# Reading a nanobody interface with an Actinomycetes immunity protein 35 domain

The starting design was a 119-residue nanobody (VHH) set against an Immunity protein 35 domain-containing protein from Actinomycetes, possibly just one domain of it. All structures and outcomes here came from a prediction model, and no binding was measured.

Target: MPQITYDEARDLVRAQLEPGWTPGTFCLDDRKIVENDTMFVFAVGAREHLVDGDISYAVAGSVPVVYKETGELALLPSVDVGTDPTVTQRPNPDPTLR

Starting nanobody: EVQLLESGGGLVQPGGSLRLSCAASGRTSSGFIMAWFRQAPGKERELVSEIMGGLRTKYADSVKGRFTISRDNSKNTLYLQMNSLKPEDTAVYYCNAIRLRYRGDDEYWGQGTLVTVSS

Computed backbone of the complex, before any changes:
Amino acid sequence: MPQITYDEARDLVRAQLEPGWTPGTFCLDDRKIVENDTMFVFAVGAREHLVDGDISYAVAGSVPVVYKETGELALLPSVDVGTDPTVTQRPNPDPTLR
Amino acid sequence: EVQLLESGGGLVQPGGSLRLSCAASGRTSSGFIMAWFRQAPGKERELVSEIMGGLRTKYADSVKGRFTISRDNSKNTLYLQMNSLKPEDTAVYYCNAIRLRYRGDDEYWGQGTLVTVSS
Repeated sequence: MPQITYDEARDLVRAQLEPGWTPGTFCLDDRKIVENDTMFVFAVGAREHLVDGDISYAVAGSVPVVYKETGELALLPSVDVGTDPTVTQRPNPDPTLR
Repeated sequence: EVQLLESGGGLVQPGGSLRLSCAASGRTSSGFIMAWFRQAPGKERELVSEIMGGLRTKYADSVKGRFTISRDNSKNTLYLQMNSLKPEDTAVYYCNAIRLRYRGDDEYWGQGTLVTVSS
């Protein structure tokens, strides 16, 4: 099974989390590509928070990831991802920000 | 592999309460969509409620305010608290879990538990 690409993983996360999203307007903030050898990491939330800075729309606790080998979408605790030294980030040259 | 086993169904009078449990065997994660469906005699199976991690819950309009879905990750168990039960809630209730995956989700169903609301 070929490994999932970043774009395919991003499309999966958007397709699964955008329908029925609340509060606010769904946004996948892909201004940075965040990954390690095994997974892509995504920043999702309300556009009102992620872009406009309104903290009343902040969503707590979990970070969507897509595992590269299996294509599985999982939700990991944000603290586990944020403290994982293997996870790196780099600017995305072509962000969708939607 | 995931197996789902429901329990907690039974006979209850209108206005009563029941709590359904769905024990999962095998690994699930908060990224699974976990749900309760029900099927009344002669009707199509319908979504009652779903939960995905800490991101969302959803309820059918007919049960809002009366039913509460919850998940205990330490026990790998999904719950449905059903209050103010009505005869129209009579159905077999099924636990459902979906592992979200690029090019082919995995979907799992329990065998169901019967809830009868009758005087």

Residues are numbered sequentially along each chain, not by an antibody scheme.

The nanobody's CDR3 lay along a target strand, with L100 and Y102 making backbone hydrogen bonds to target L73 and G71. R99 and R101 rested against target E72, R99 forming a salt bridge. L100 also contacted target Q16, Y102 reached target I4 and E8, and R103 formed a salt bridge with E8.

In CDR2, M52 and L55 covered target L17 and L75, while R56 hydrogen-bonded to the backbone of target Q16. S30, in CDR1, bonded to the backbone of target L75. All edits below were made in the nanobody.

## 1. R99G

R99G made binding far less likely, by the model. Arginine had supplied surface contact and an opposite charge to target E72, and glycine has no side chain for either job. The variant could not be placed reliably, and the starting design remained the running best.

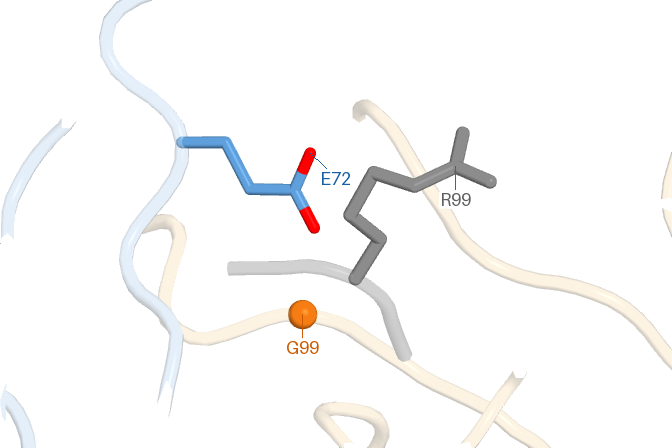
R99G beside target E72, overlaid on the earlier pose, with the old side chain gray, the new orange and the target blue. The close-ups each come from a single predicted structure, whose polar contacts are dashed; the description keeps to bonds found in a majority of the models.

## 2. G54E and R103K

Together, G54E and R103K gave a better predicted binder. In CDR2, E54 grazed target S62, where glycine had made no consistent contact. In CDR3, lysine kept the positive charge but lost the salt bridge to target E8. Neither edit can be credited alone, and both entered the running best.

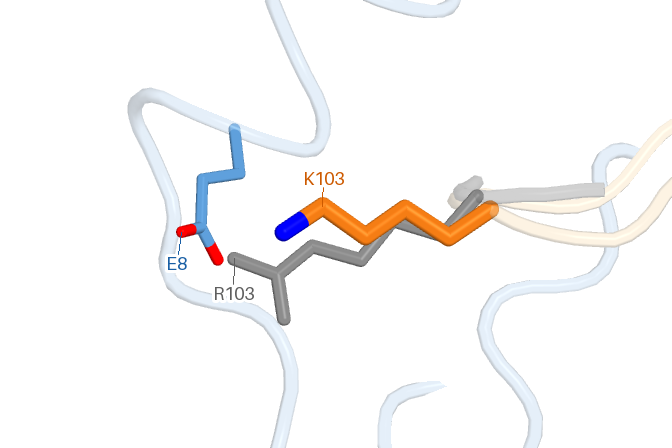
R103K with target E8.

## 3. R101T

With R101T, the nanobody was predicted to bind far worse. Arginine had lain against target E72, and the short, neutral threonine left the model unsure of the pose. Length or positive charge probably mattered beside this acidic residue. R101 stayed.

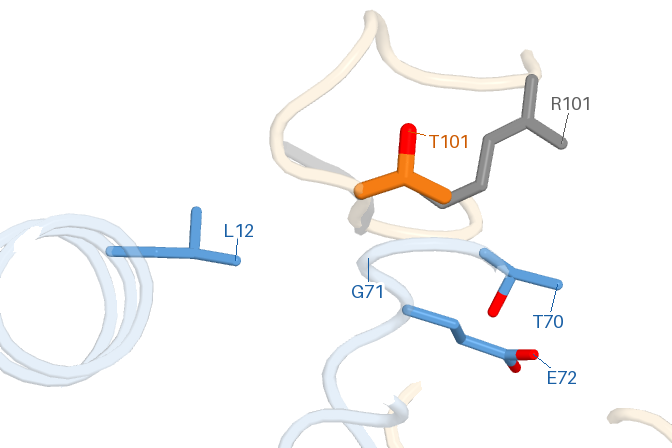
R101T with target L12, T70, G71 and E72.

## 4. R99N

R99N produced a much poorer predicted binder, again without a reliable pose. Asparagine can form hydrogen bonds but cannot reproduce arginine's salt bridge to target E72, suggesting that polarity alone was insufficient. R99 was retained.

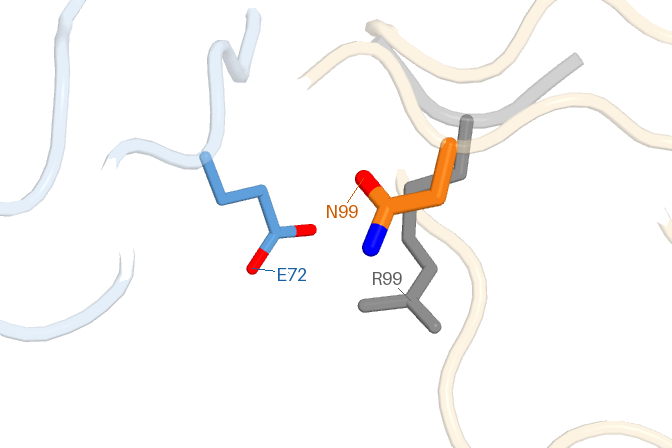
R99N with target E72.

## 5. L100I

The L100I variant was more likely to bind, by the model. Both residues contacted target Q16 and L73 and made the backbone hydrogen bond to L73, so the contacts did not explain the gain. Isoleucine branches close to the backbone and favors extended conformations, which may suit pairing with a strand. I100 was carried forward.

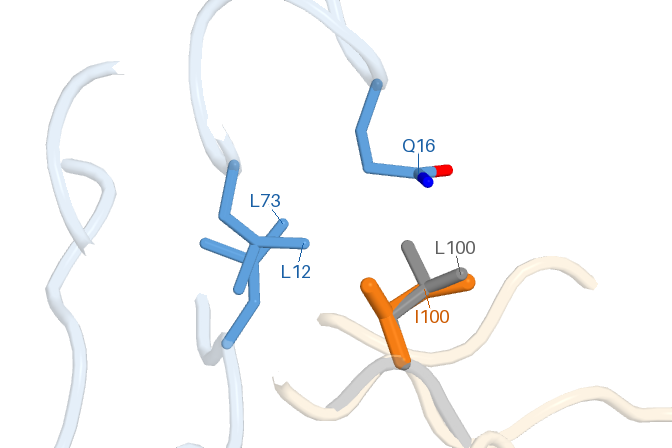
L100I among target L12, Q16 and L73.

## 6. L55F

L55F was predicted to bind worse. Leucine had nestled against target L17 and L75, whereas phenylalanine found no lasting contact, and neighboring E54 lost a hydrogen bond it had been making to target S62. The rigid ring, although hydrophobic, apparently fitted this patch poorly. L55 stayed.

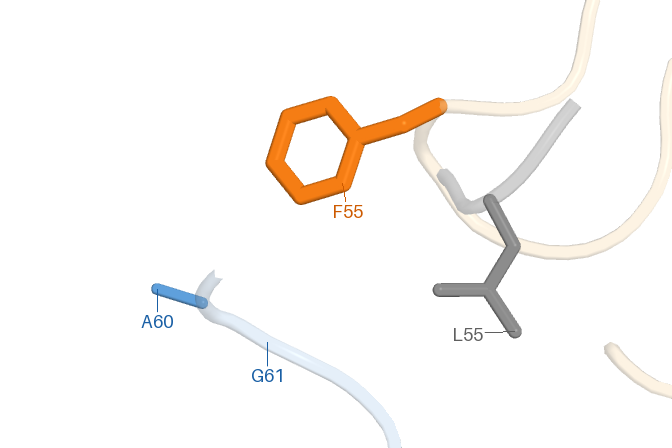
L55F with target A60 and G61, the old binder overlaid on the new pose.

## 7. M52L

M52L yielded a better predicted binder. In this comparison, methionine contacted target L17, while leucine contacted target L75. A compact, less flexible side chain may have settled more easily on this hydrophobic surface. L52 joined the running best.

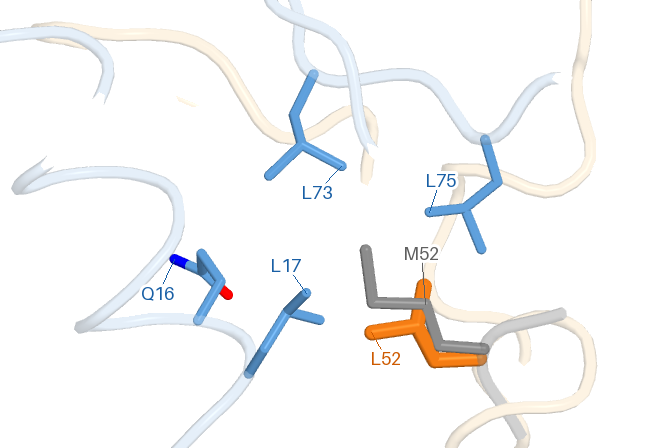
M52L among target Q16, L17, L73 and L75.

## 8. S30L

S30L left predicted binding about the same. Serine's hydrogen bond to the backbone of target L75 gave way to nonpolar contact with that residue, and the exchange may have roughly balanced. The running best kept S30.

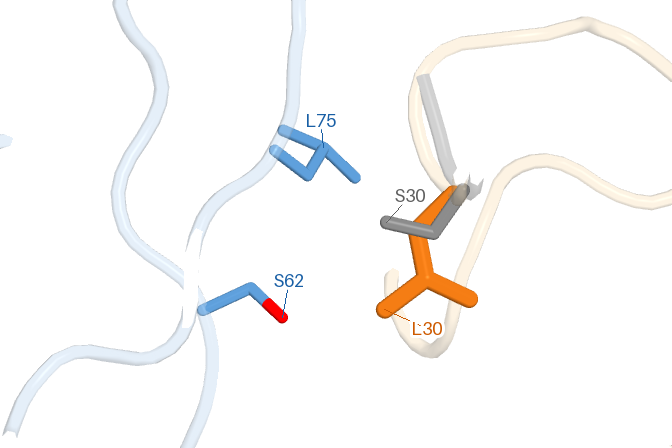
S30L with target S62 and L75.

## 9. I33L, K58R and D105N

Combining I33L, K58R and D105N made binding more likely, by the model. I33 in CDR1 and D105 in CDR3 had only brushed target Q16, and their replacements made no regular contact. Neither lysine nor arginine at 58 engaged the target here. The contacts therefore left the gain unexplained, and all three edits were carried forward without individual credit.

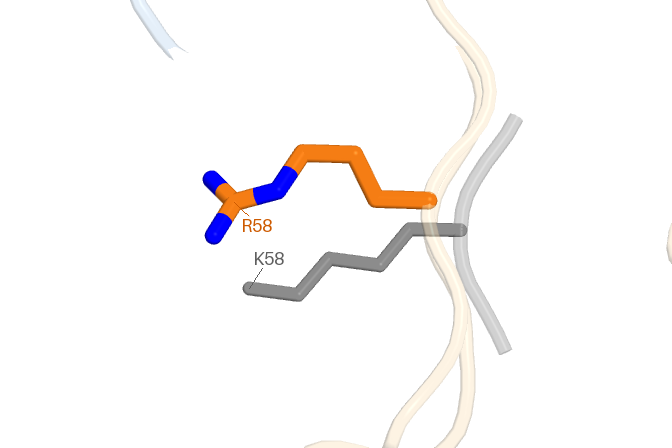
K58R, with no target residue close enough to draw.

## 10. L52Y and R56S

The variant with L52Y and R56S was predicted to bind far worse. Tyrosine kept the contacts with target L17 and L75 that leucine showed in this comparison, and added Q16. Serine lost arginine's hydrogen bond to the Q16 backbone. That loss was a plausible cause, but the bulkier ring may also have contributed. Neither edit was kept.

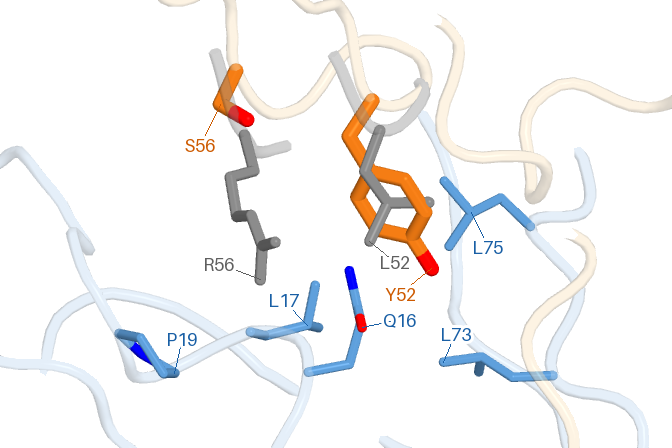
L52Y and R56S with target Q16, L17, P19, L73 and L75.

## 11. L55P

L55P was a poorer predicted binder. Proline gave up leucine's contacts with target L17 and L75, and E54 came away from target S62. A new hydrogen bond from R56 to the backbone of target P19 evidently did not compensate. As with phenylalanine, losing leucine's fit seemed to unsettle CDR2, so L55 remained.

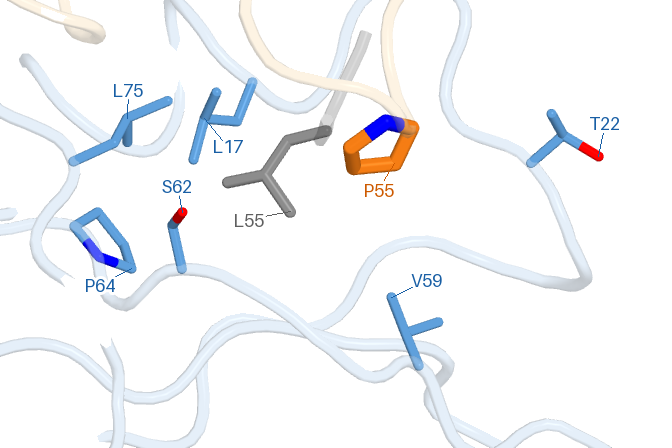
L55P with target L17, T22, V59, S62, P64 and L75.

## 12. G31V

By the model, G31V was less likely to bind. Glycine had skimmed target L73, A74 and L75, but valine did not stay in contact. CDR1 found other partners: R27 formed a salt bridge and S30 a hydrogen bond with target E72, while F32 met target Q16. Meanwhile, S30 lost its bond to target L75, and E54 its bonds to target S62. There may have been too little room for a side chain, and G31 was retained.

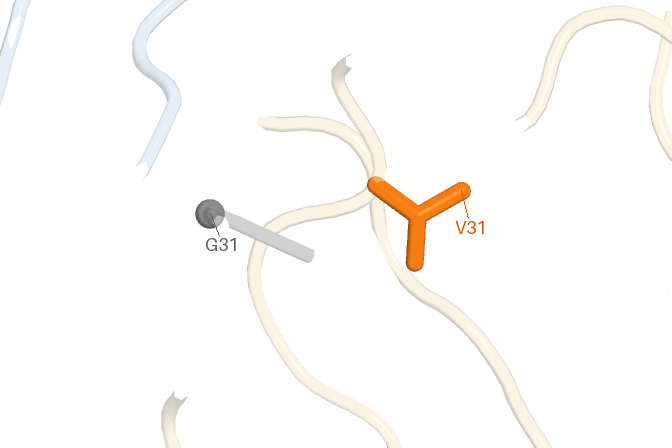
G31V, with the old binder overlaid on the new pose and no target residue near enough to draw.

## 13. I100L

The reversal I100L was predicted to bind worse. Leucine preserved the contacts with target Q16 and L73, including the backbone bond, but missed target L12, which isoleucine now reached. This agreed with variant 5 and suggested that isoleucine also fitted the target helix more snugly. I100 stayed.

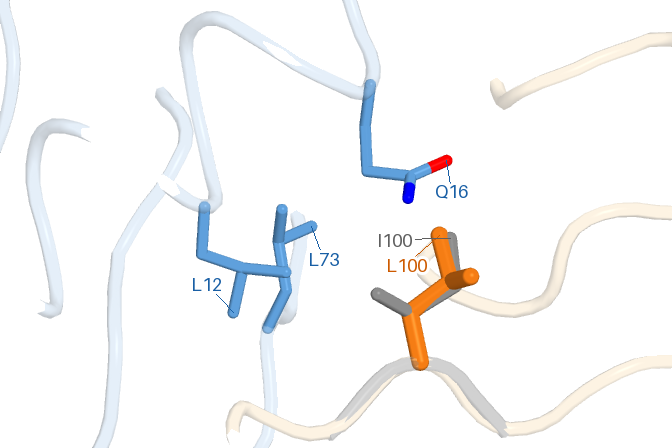
I100L among target L12, Q16 and L73.

## 14. R56G

R56G gave a much poorer predicted binder. The hydrogen bond to the backbone of target Q16 disappeared, as did E54's contacts with target G61 and S62. Made alone, this edit supported the idea that arginine anchored CDR2, and that losing it had contributed in variant 10. R56 was kept.

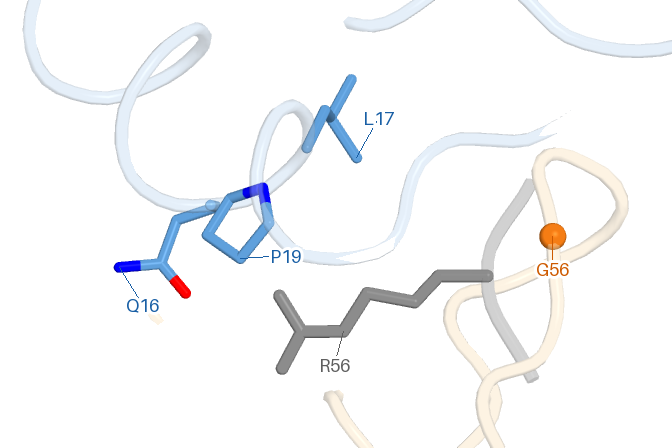
R56G with target Q16, L17 and P19.

## 15. T57I

With T57I, the nanobody was predicted to bind better. Neither residue held a contact with the target, but the neighbors changed: R56 added a hydrogen bond to target Q16, R58 bonded to the backbone of target P19, and L52 left target L17. Isoleucine may have helped indirectly by repositioning CDR2. This variant became the running best.

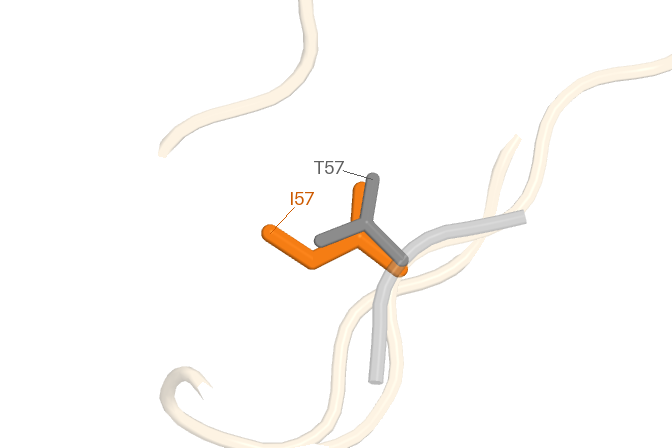
T57I, with no target residue within drawing range.

## 16. D106E

D106E was about as likely to bind as the running best, by the model. Neither acidic side chain engaged the target from this CDR3 position, and R101's loss of contact with target T70 had little apparent cost. D106 remained.

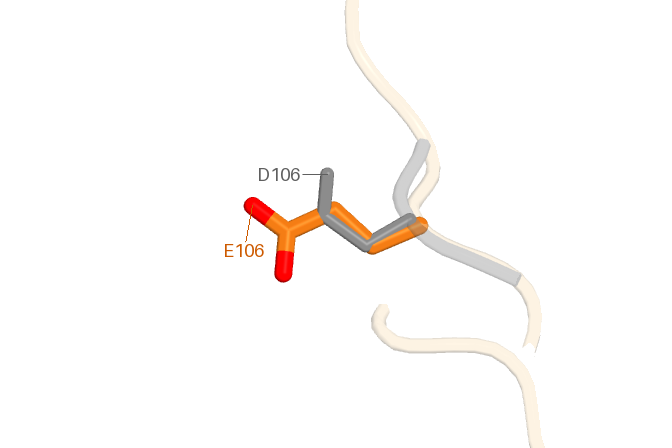
D106E, with no target residue close enough to show.

## 17. L52M and R99Y

L52M with R99Y made a far poorer predicted binder. Methionine kept target L75 and added L73. Tyrosine still lay against target E72 but could not form the salt bridge. Elsewhere, S29 gained a hydrogen bond to E72, while I100 lost target L12 and R101 lost target T70. The missing charge fitted the earlier results at 99, though variant 7 suggested that methionine could share the blame. Neither edit was adopted.

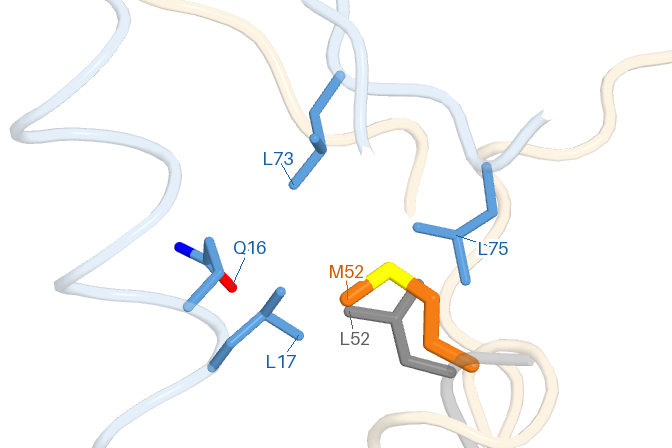
L52M among target Q16, L17, L73 and L75.

## What the predictions favor

The best design overall was variant 15, carrying I33L, M52L, G54E, T57I, K58R, L100I, R103K and D105N. It was predicted to bind far better than the start, with a confidently modelled interface.

Final nanobody: EVQLLESGGGLVQPGGSLRLSCAASGRTSSGFLMAWFRQAPGKERELVSEILGELRIRYADSVKGRFTISRDNSKNTLYLQMNSLKPEDTAVYYCNAIRIRYKGNDEYWGQGTLVTVSS

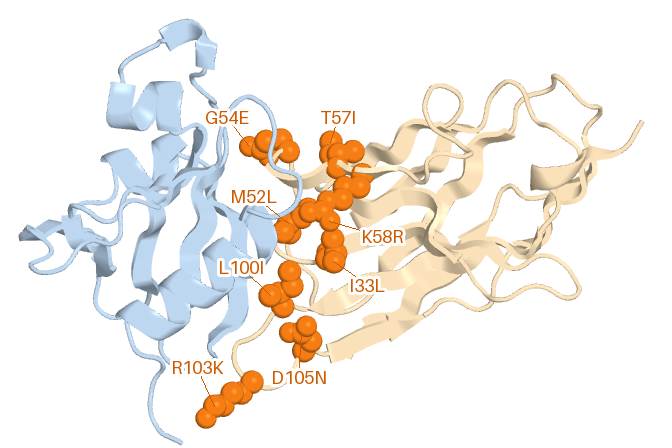
The final complex, with the target pale blue, the nanobody pale orange and side chains changed from the start as orange spheres.

The predictions favored a CDR3 paired with the target strand at G71 and L73, with arginines at 99 and 101 beside target E72. Isoleucine suited position 100, against target L12, Q16 and L73. Y102 reached target I4 and E8, but was never varied.

In CDR2, they favored leucines at 52 and 55 over the hydrophobic patch formed by target L17 and L75, and arginine at 56 bonding to target Q16. E54 and R58 added hydrogen bonds to target S62 and P19, though neither was tested alone. Isoleucine at 57 seemed to help without direct contact.

Positions 30 and 106 tolerated the substitutions tried. The changes to avoid, by the model, were replacing the arginines at 56, 99 or 101 with neutral residues, putting phenylalanine or proline at 55, and crowding the site of G31 with valine.